The target is a surface antigen domain-containing protein from Methylocystaceae.

Target sequence: MASLLLALPLAACNSSAPPPVAAVAAAPEPPAPGVVGGGVGRELDEKDKAVAIAAQQEAVSSGSVKSWKGGHGAYGFITPGPETAGAGCRDYTHKIFINGRPQEGKGQACKSGDGWRVTS

Starting nanobody, numbered sequentially along the chain: EVQLLESGGGEVQPGGSLRLSCAASGFTFSRNIMSWYRQAPGKQREWVSVIDPNDLTKYAESVKGRFTISRDNAKNTLYLQMSSLRAEDTAVYYCAKESLDPSYIGGAYWGQGTLVTVKP

Every structure and every effect on binding described here was computed rather than measured.

## Mutant 1: S35→R

The CDR1 substitution S35→R greatly reduced predicted binding. The serine had only grazed target F97, and with arginine the nanobody could not be placed reliably. A long, charged side chain probably had too little room beside that aromatic ring.

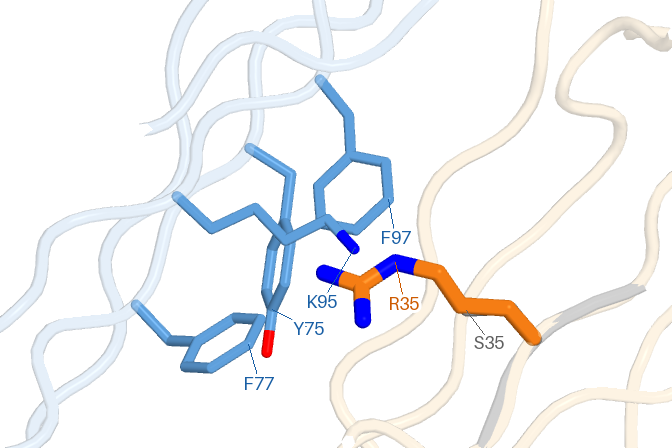
S35→R laid onto the parent's pose, with the old side chain in gray, the new one in orange and target Y75, F77, K95 and F97 in blue. Throughout, dashed lines are the polar contacts of just the one model drawn; the text counts only contacts that most of the models share.

## Mutant 2: S35→D

With S35→D, predicted binding was again sharply reduced, and no dependable pose emerged. Since opposite charges fared alike, the likely lesson was that the nonpolar neighborhood of target F97 suits a small, neutral residue.

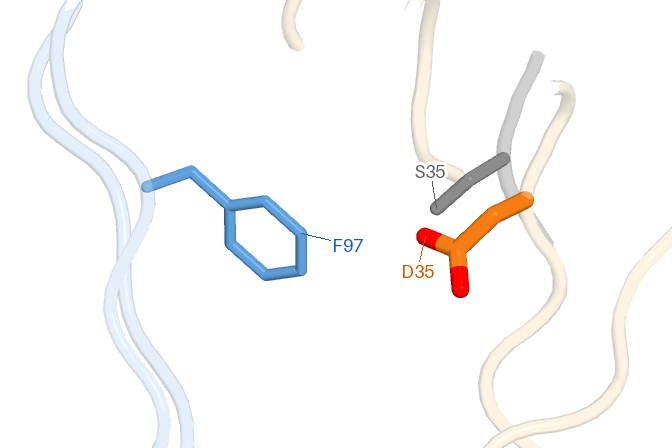
S35→D beside target F97.

## Mutant 3: S99→D + I105→L

In CDR3, S99→D + I105→L strongly reduced predicted binding. Binder S99 had lain at the edge of target F77 and T79, while I105 had rested against target E104 and K106. The mutant had no clear binding mode. Either a new charge near the aromatic patch or the altered branching at 105 could have been responsible.

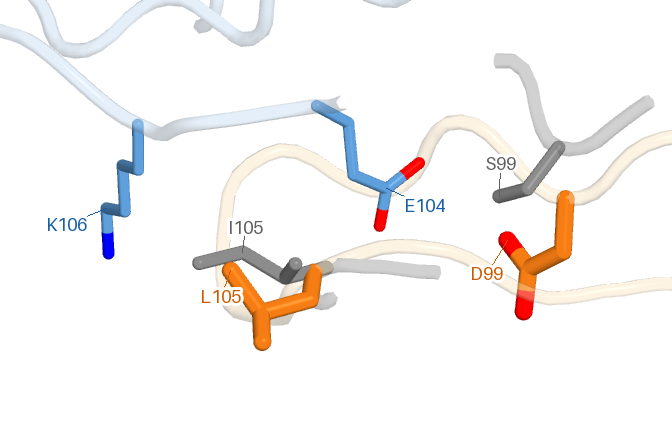
S99→D + I105→L with target E104 and K106.

## Mutant 4: P102→L

After P102→L in the binder's CDR3, predicted binding was much reduced. Proline had fitted against target T79, P80 and G81, whereas leucine left the pose uncertain. Proline is compact and restricts the backbone, so replacing it may have disturbed both the local fit and the shape of the loop.

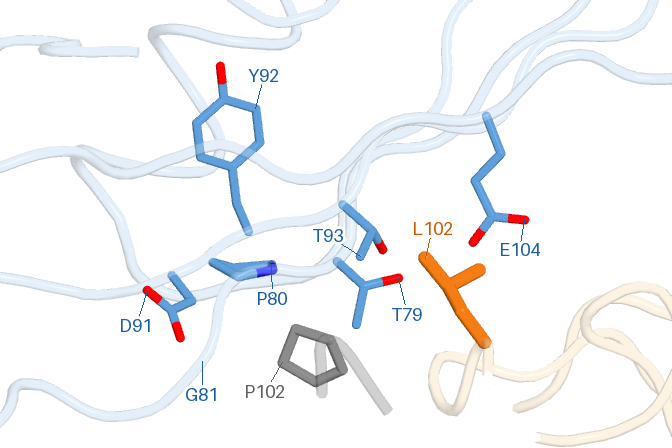
Binder P102→L laid onto the parent's pose, near target T79, P80, G81, D91 and T93.

## Mutant 5: I33→T

I33→T, in CDR1, reduced predicted binding by a wide margin. Isoleucine had leaned on the ring of target F77, and the threonine mutant gave no trustworthy complex. Threonine keeps the branched shape but is shorter and more polar, so it probably covered the ring less well.

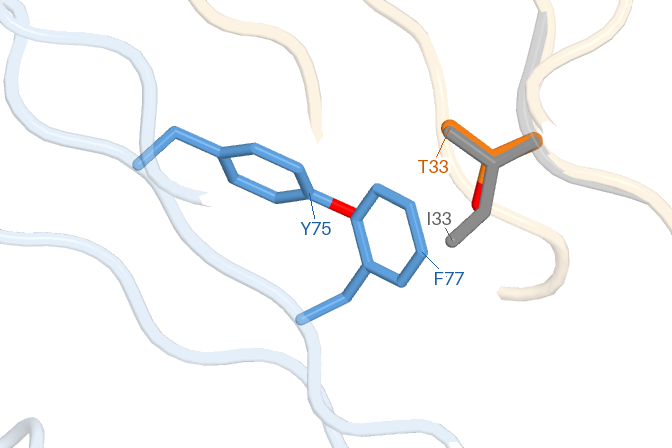
I33→T laid onto the parent's pose, with target Y75 and F77.

## Mutant 6: K58→T

The CDR2 substitution K58→T improved predicted binding, and this mutant replaced the starting design as the parent. Lysine had stretched across target K69, G73 and Y75 and hydrogen-bonded to the backbone of G70. Threonine stayed against target G73 and Y75 and bonded to the G73 backbone instead.

Next door, binder T57 gained a backbone hydrogen bond to target K69, although binder L56 lost its packing against target Y75. The shorter side chain may have let CDR2 settle closer, and removing a positive charge beside target K69 may also have helped.

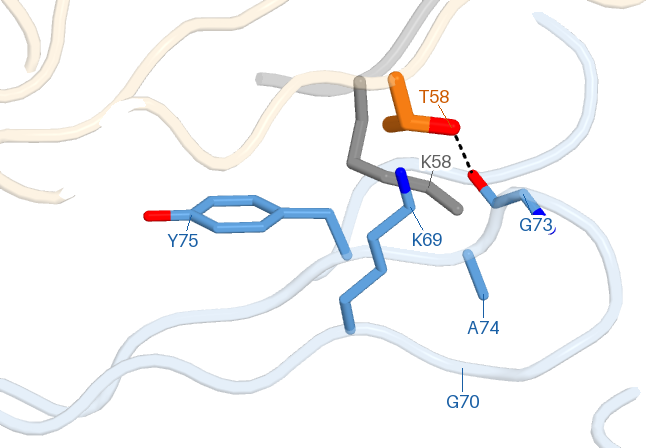
K58→T with target K69, G70, G73, A74 and Y75.

## Mutant 7: I33→Y

With I33→Y, predicted binding was severely reduced. The parent's isoleucine had sat against target F77, but the tyrosine mutant could not be positioned with confidence. Taken with the threonine result, this suggested that the site preferred a medium-sized aliphatic group.

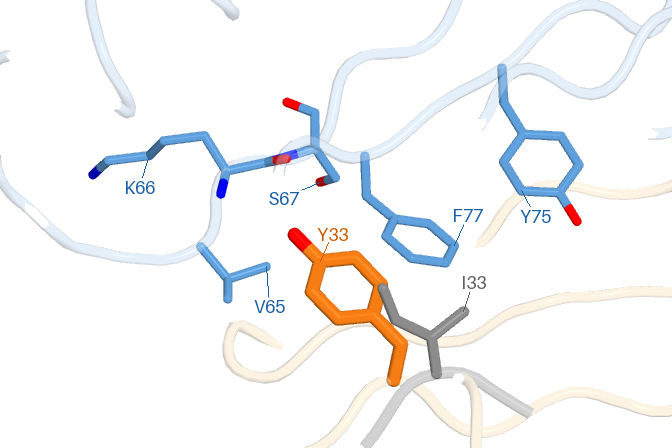
I33→Y with target V65, K66, S67, Y75 and F77.

## Mutant 8: S99→L

S99→L, in CDR3, improved predicted binding and was carried forward alongside T58. Like the serine, leucine only brushed target F77 and T79, so its own contacts did not explain the gain.

The differences lay in the framework. Binder E46 gained packing against target G100, binder W47 exchanged its packing on target G100 for I98, and binder E61 formed a backbone hydrogen bond to target N99. Leucine may have acted indirectly, by adjusting how the nanobody was seated.

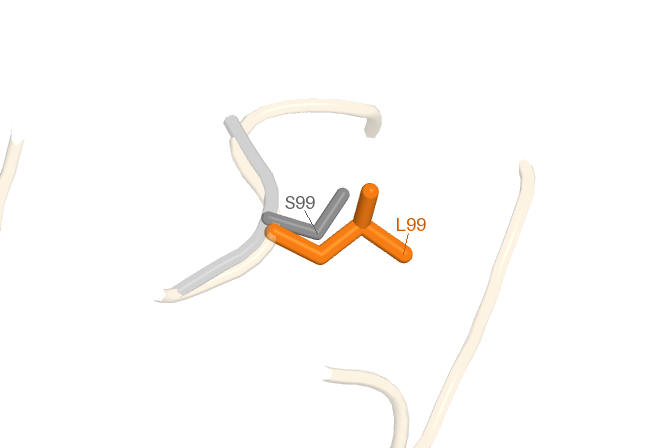
S99→L, with no target residue close enough to be drawn.

## Mutant 9: L99→S + I105→W

Combining L99→S + I105→W greatly reduced predicted binding. The restored serine made no consistent target contact. Isoleucine had spanned target E104, G105 and K106, but tryptophan kept only E104. Backbone hydrogen bonds from binder P102 to target K106 and from binder G106 to target E104 also disappeared. The bulky ring may have pushed CDR3 off this strand, although the mutant also undid a favorable substitution.

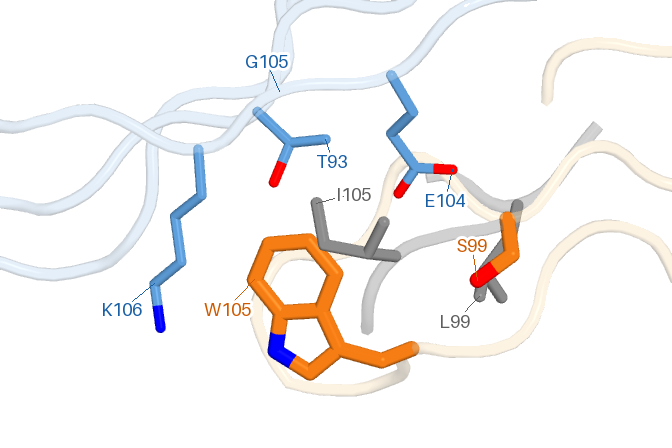
L99→S + I105→W with target T93, E104, G105 and K106.

## Mutant 10: Y59→S + G106→Y

For Y59→S + G106→Y, predicted binding was reduced. In CDR2, serine gave up the tyrosine's faint contact with target G73. In CDR3, the glycine's backbone hydrogen bond to target E104 gave way to a glancing touch, and binder I105 lost its packing against target G105. Glycine may have allowed a closer approach, but neither substitution was tested alone.

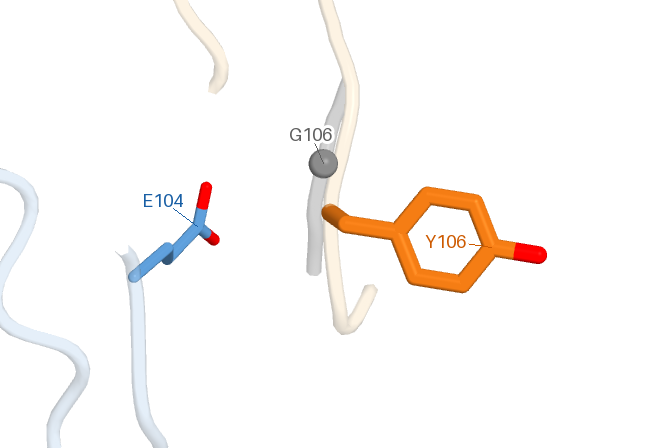
G106→Y beside target E104.

## Mutant 11: E98→A + Y104→H

The CDR3 pair E98→A + Y104→H left predicted binding sharply reduced and the pose unresolved. Binder E98 had lain against target F77 and F97 and formed a salt bridge with K95, while binder Y104 had only skimmed target T93 and E104. Alanine has neither the reach nor the charge of glutamate, which made it the likelier cause, though the histidine could have contributed.

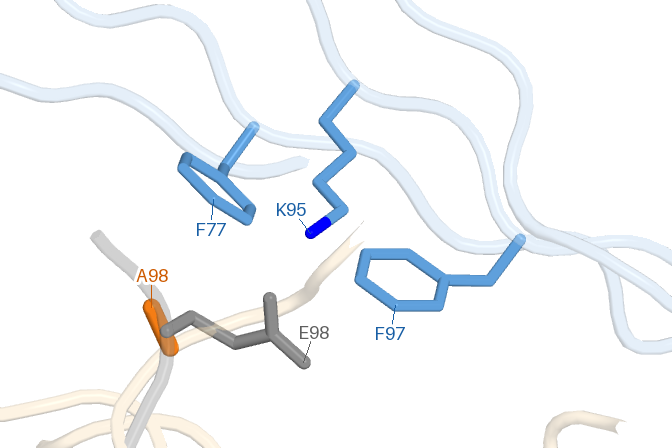
E98→A laid onto the parent's pose, with target F77, K95 and F97.

## Mutant 12: T58→G + S103→Y

With T58→G + S103→Y, predicted binding was improved, and both substitutions joined L99 in the parent. Glycine surrendered the threonine's packing against target G73 and Y75, keeping only light contact, but neighboring binder Y59 gained a backbone-to-backbone hydrogen bond with target G73. In CDR3, serine had hardly reached target K106, whereas tyrosine lay against target D91.

Binder D101 also gained a backbone hydrogen bond to target T93. In exchange, binder P102 lost its packing on target Y92 and its backbone bond to K106, and binder I105 no longer rested on that lysine. A closer CDR2 backbone, the new tyrosine contact or both could have accounted for the gain.

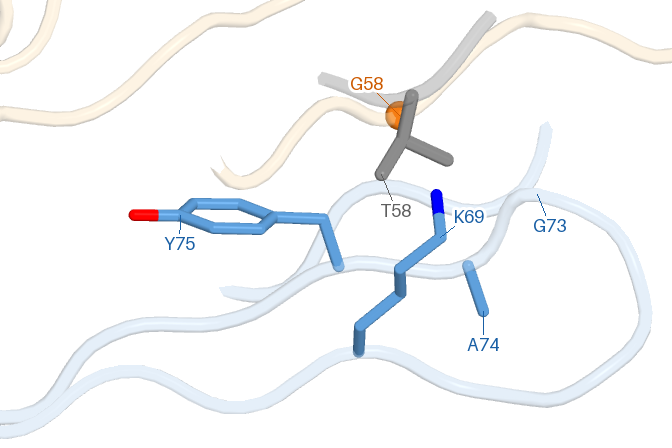
T58→G with target K69, G73, A74 and Y75.

## Mutant 13: L56→G

L56→G, in CDR2, strongly reduced predicted binding. In this parent the leucine lay against target Y75, and without it no convincing complex was found. Glycine probably left that ring less covered and may also have loosened the loop.

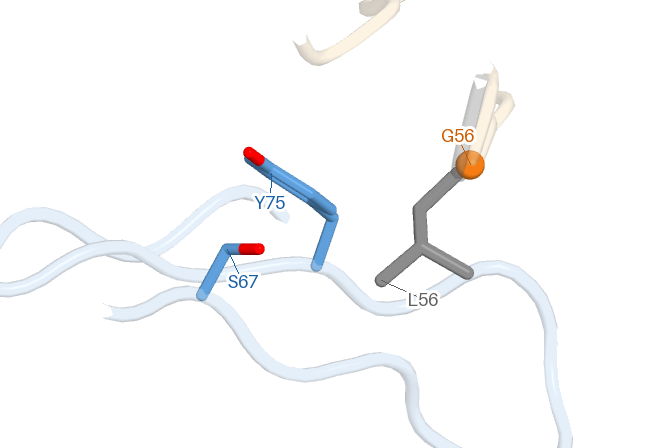
L56→G laid onto the parent's pose, with target S67 and Y75.

## Mutant 14: P102→H + Y104→T

When the binder carried P102→H + Y104→T, predicted binding was heavily reduced. The nanobody adopted a different pose. Histidine met target G71, away from the proline's site on T79, P80 and G81. Threonine paired its backbone with that of target K69, replacing the tyrosine's marginal contact with T93. These new contacts appeared to be a poor exchange for the original CDR3 fit.

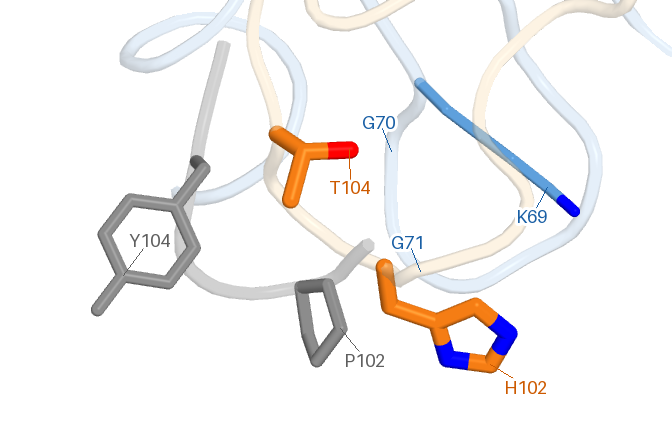
Binder P102→H + Y104→T with target K69, G70 and G71, the parent laid onto the mutant's pose.

## Mutant 15: P102→M

On its own, binder P102→M greatly reduced predicted binding. Methionine kept target G81 and reached D91, but left T79 and P80, and the pose shifted. Binder Y59 and D101 lost their backbone bonds to target G73 and T93, and binder Y103 came away from target D91. As with leucine and histidine, the results were consistent with a need for proline's small, rigid ring.

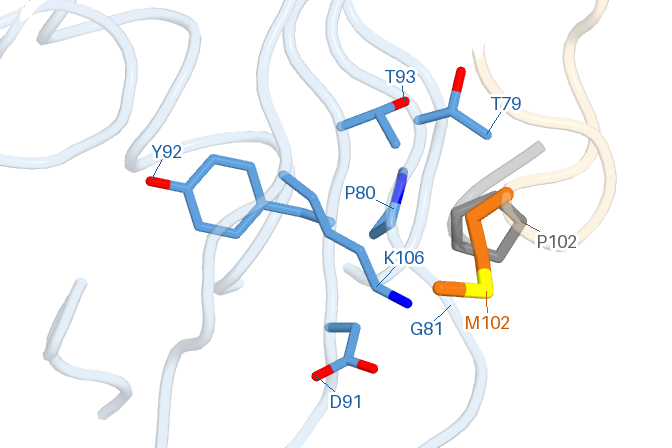
Binder P102→M with target T79, P80, G81, D91, Y92, T93 and K106.

## Mutant 16: D101→Q

After D101→Q in CDR3, predicted binding was much reduced. The parent's backbone hydrogen bond to target T93 was gone, and glutamine merely grazed target K69 in a different pose. A backbone contact did not by itself explain why the side chain mattered. Aspartate often stabilizes turns, and it may have helped shape this loop.

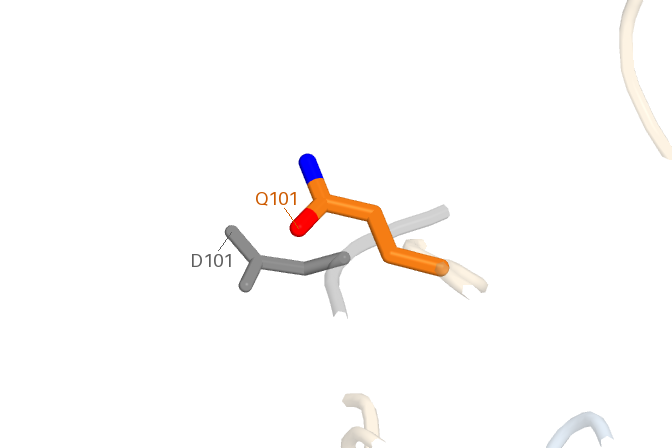
D101→Q with the parent laid onto the mutant's pose and no target residue close enough to be drawn.

## Mutant 17: I33→Y

I33→Y, now made in the updated parent, again sharply reduced predicted binding. This time a pose was obtained, in which tyrosine touched target Y75 as well as the isoleucine's partner, F77. However, binder W47 lost its packing against target I98, and binder Y59 and D101 lost their backbone bonds to target G73 and T93. The larger ring seemed to gain local contact at the expense of the wider fit.

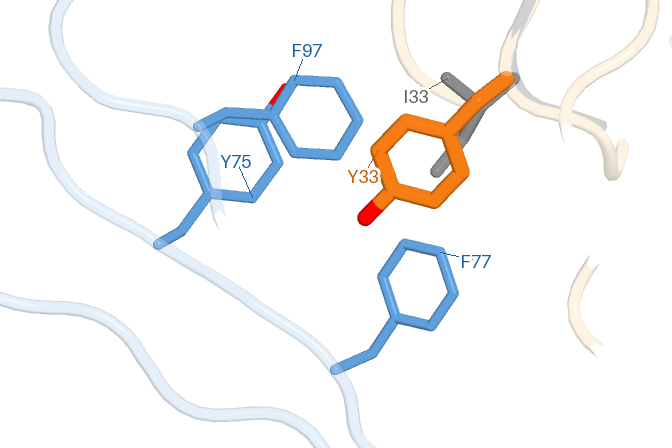
I33→Y with target Y75, F77 and F97, the parent laid onto the mutant's pose.

## Mutant 18: G58→Y + L99→I

G58→Y + L99→I reduced predicted binding by a large margin. Tyrosine pressed against target K69 and Y75, which glycine had scarcely reached, and the faint contact at binder position 99 moved from target F77 to K95 and E104.

Binder W47, D52 and L100 gained packing against target G100, F77 and T79, respectively, while binder Y37, E46 and W47 lost theirs against target P102, G100 and I98. Bulk at 58 or altered branching at 99 may have unseated the framework.

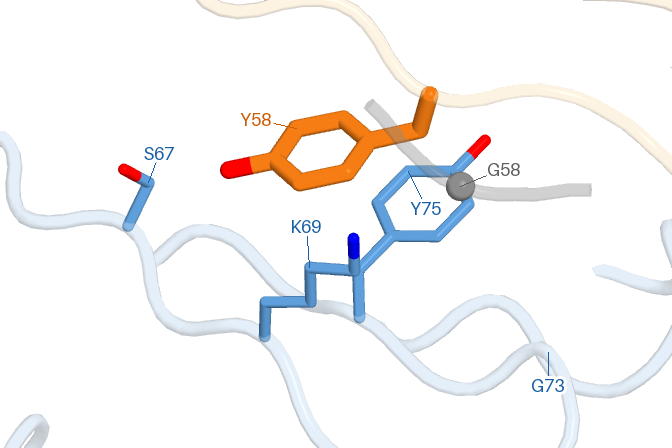
G58→Y with target S67, K69, G73 and Y75.

## The resulting design

Mutant 12 was the best design overall. It differed from the starting nanobody by K58→G + S99→L + S103→Y, and its predicted binding was greatly improved over that start.

Final sequence: EVQLLESGGGEVQPGGSLRLSCAASGFTFSRNIMSWYRQAPGKQREWVSVIDPNDLTGYAESVKGRFTISRDNAKNTLYLQMSSLRAEDTAVYYCAKELLDPYYIGGAYWGQGTLVTVKP

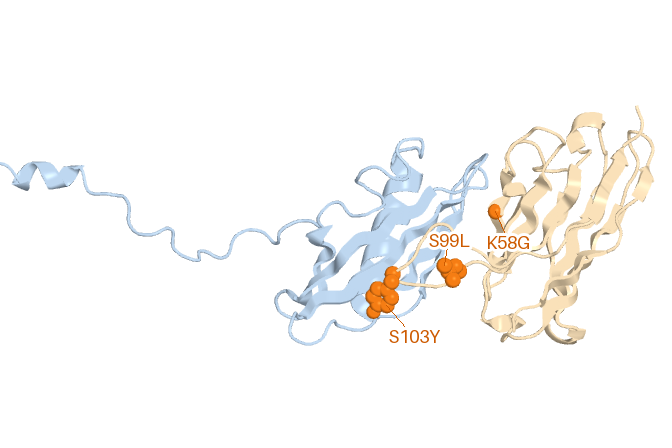
The final complex, with the target in pale blue, the binder in pale orange and the side chains that differ from the start as orange spheres.

## What the predictions favored

The confidently modelled final interface covered the target's aromatic residues Y75, F77 and F97. Binder V50 and L56 lay against Y75, binder I33 and L100 against F77, and binder W47 against F97. Acidic residues complemented this nonpolar packing: binder D52 hydrogen-bonded to target S67 and Y75, and binder E98 paired with target K95. In the framework, Y37, E46, W47 and E61 held the target loop from I98 to P102. Among these binder positions, only 33 and 56 were tested singly, and both favored their original aliphatic side chains.

In CDR2, the predictions favored a small residue at 58, threonine or glycine, with backbone hydrogen bonds forming beside it. In CDR3 they favored leucine at 99, aspartate at 101 and proline at 102. Binder Y103, I105 and G106 also appeared worth keeping, although their support, like that for G58 and E98, came from paired substitutions.

The predictions disfavored either charge at binder position 35, a smaller polar or larger aromatic residue at 33, removal of the side chain at 56, and every replacement tried for the proline at 102. Aromatic bulk at 58, 105 or 106 was also suspect, on paired evidence alone. Extra contact at one residue was not enough to improve predicted binding when the framework packing or the backbone bonds to target G73 and T93 were given up.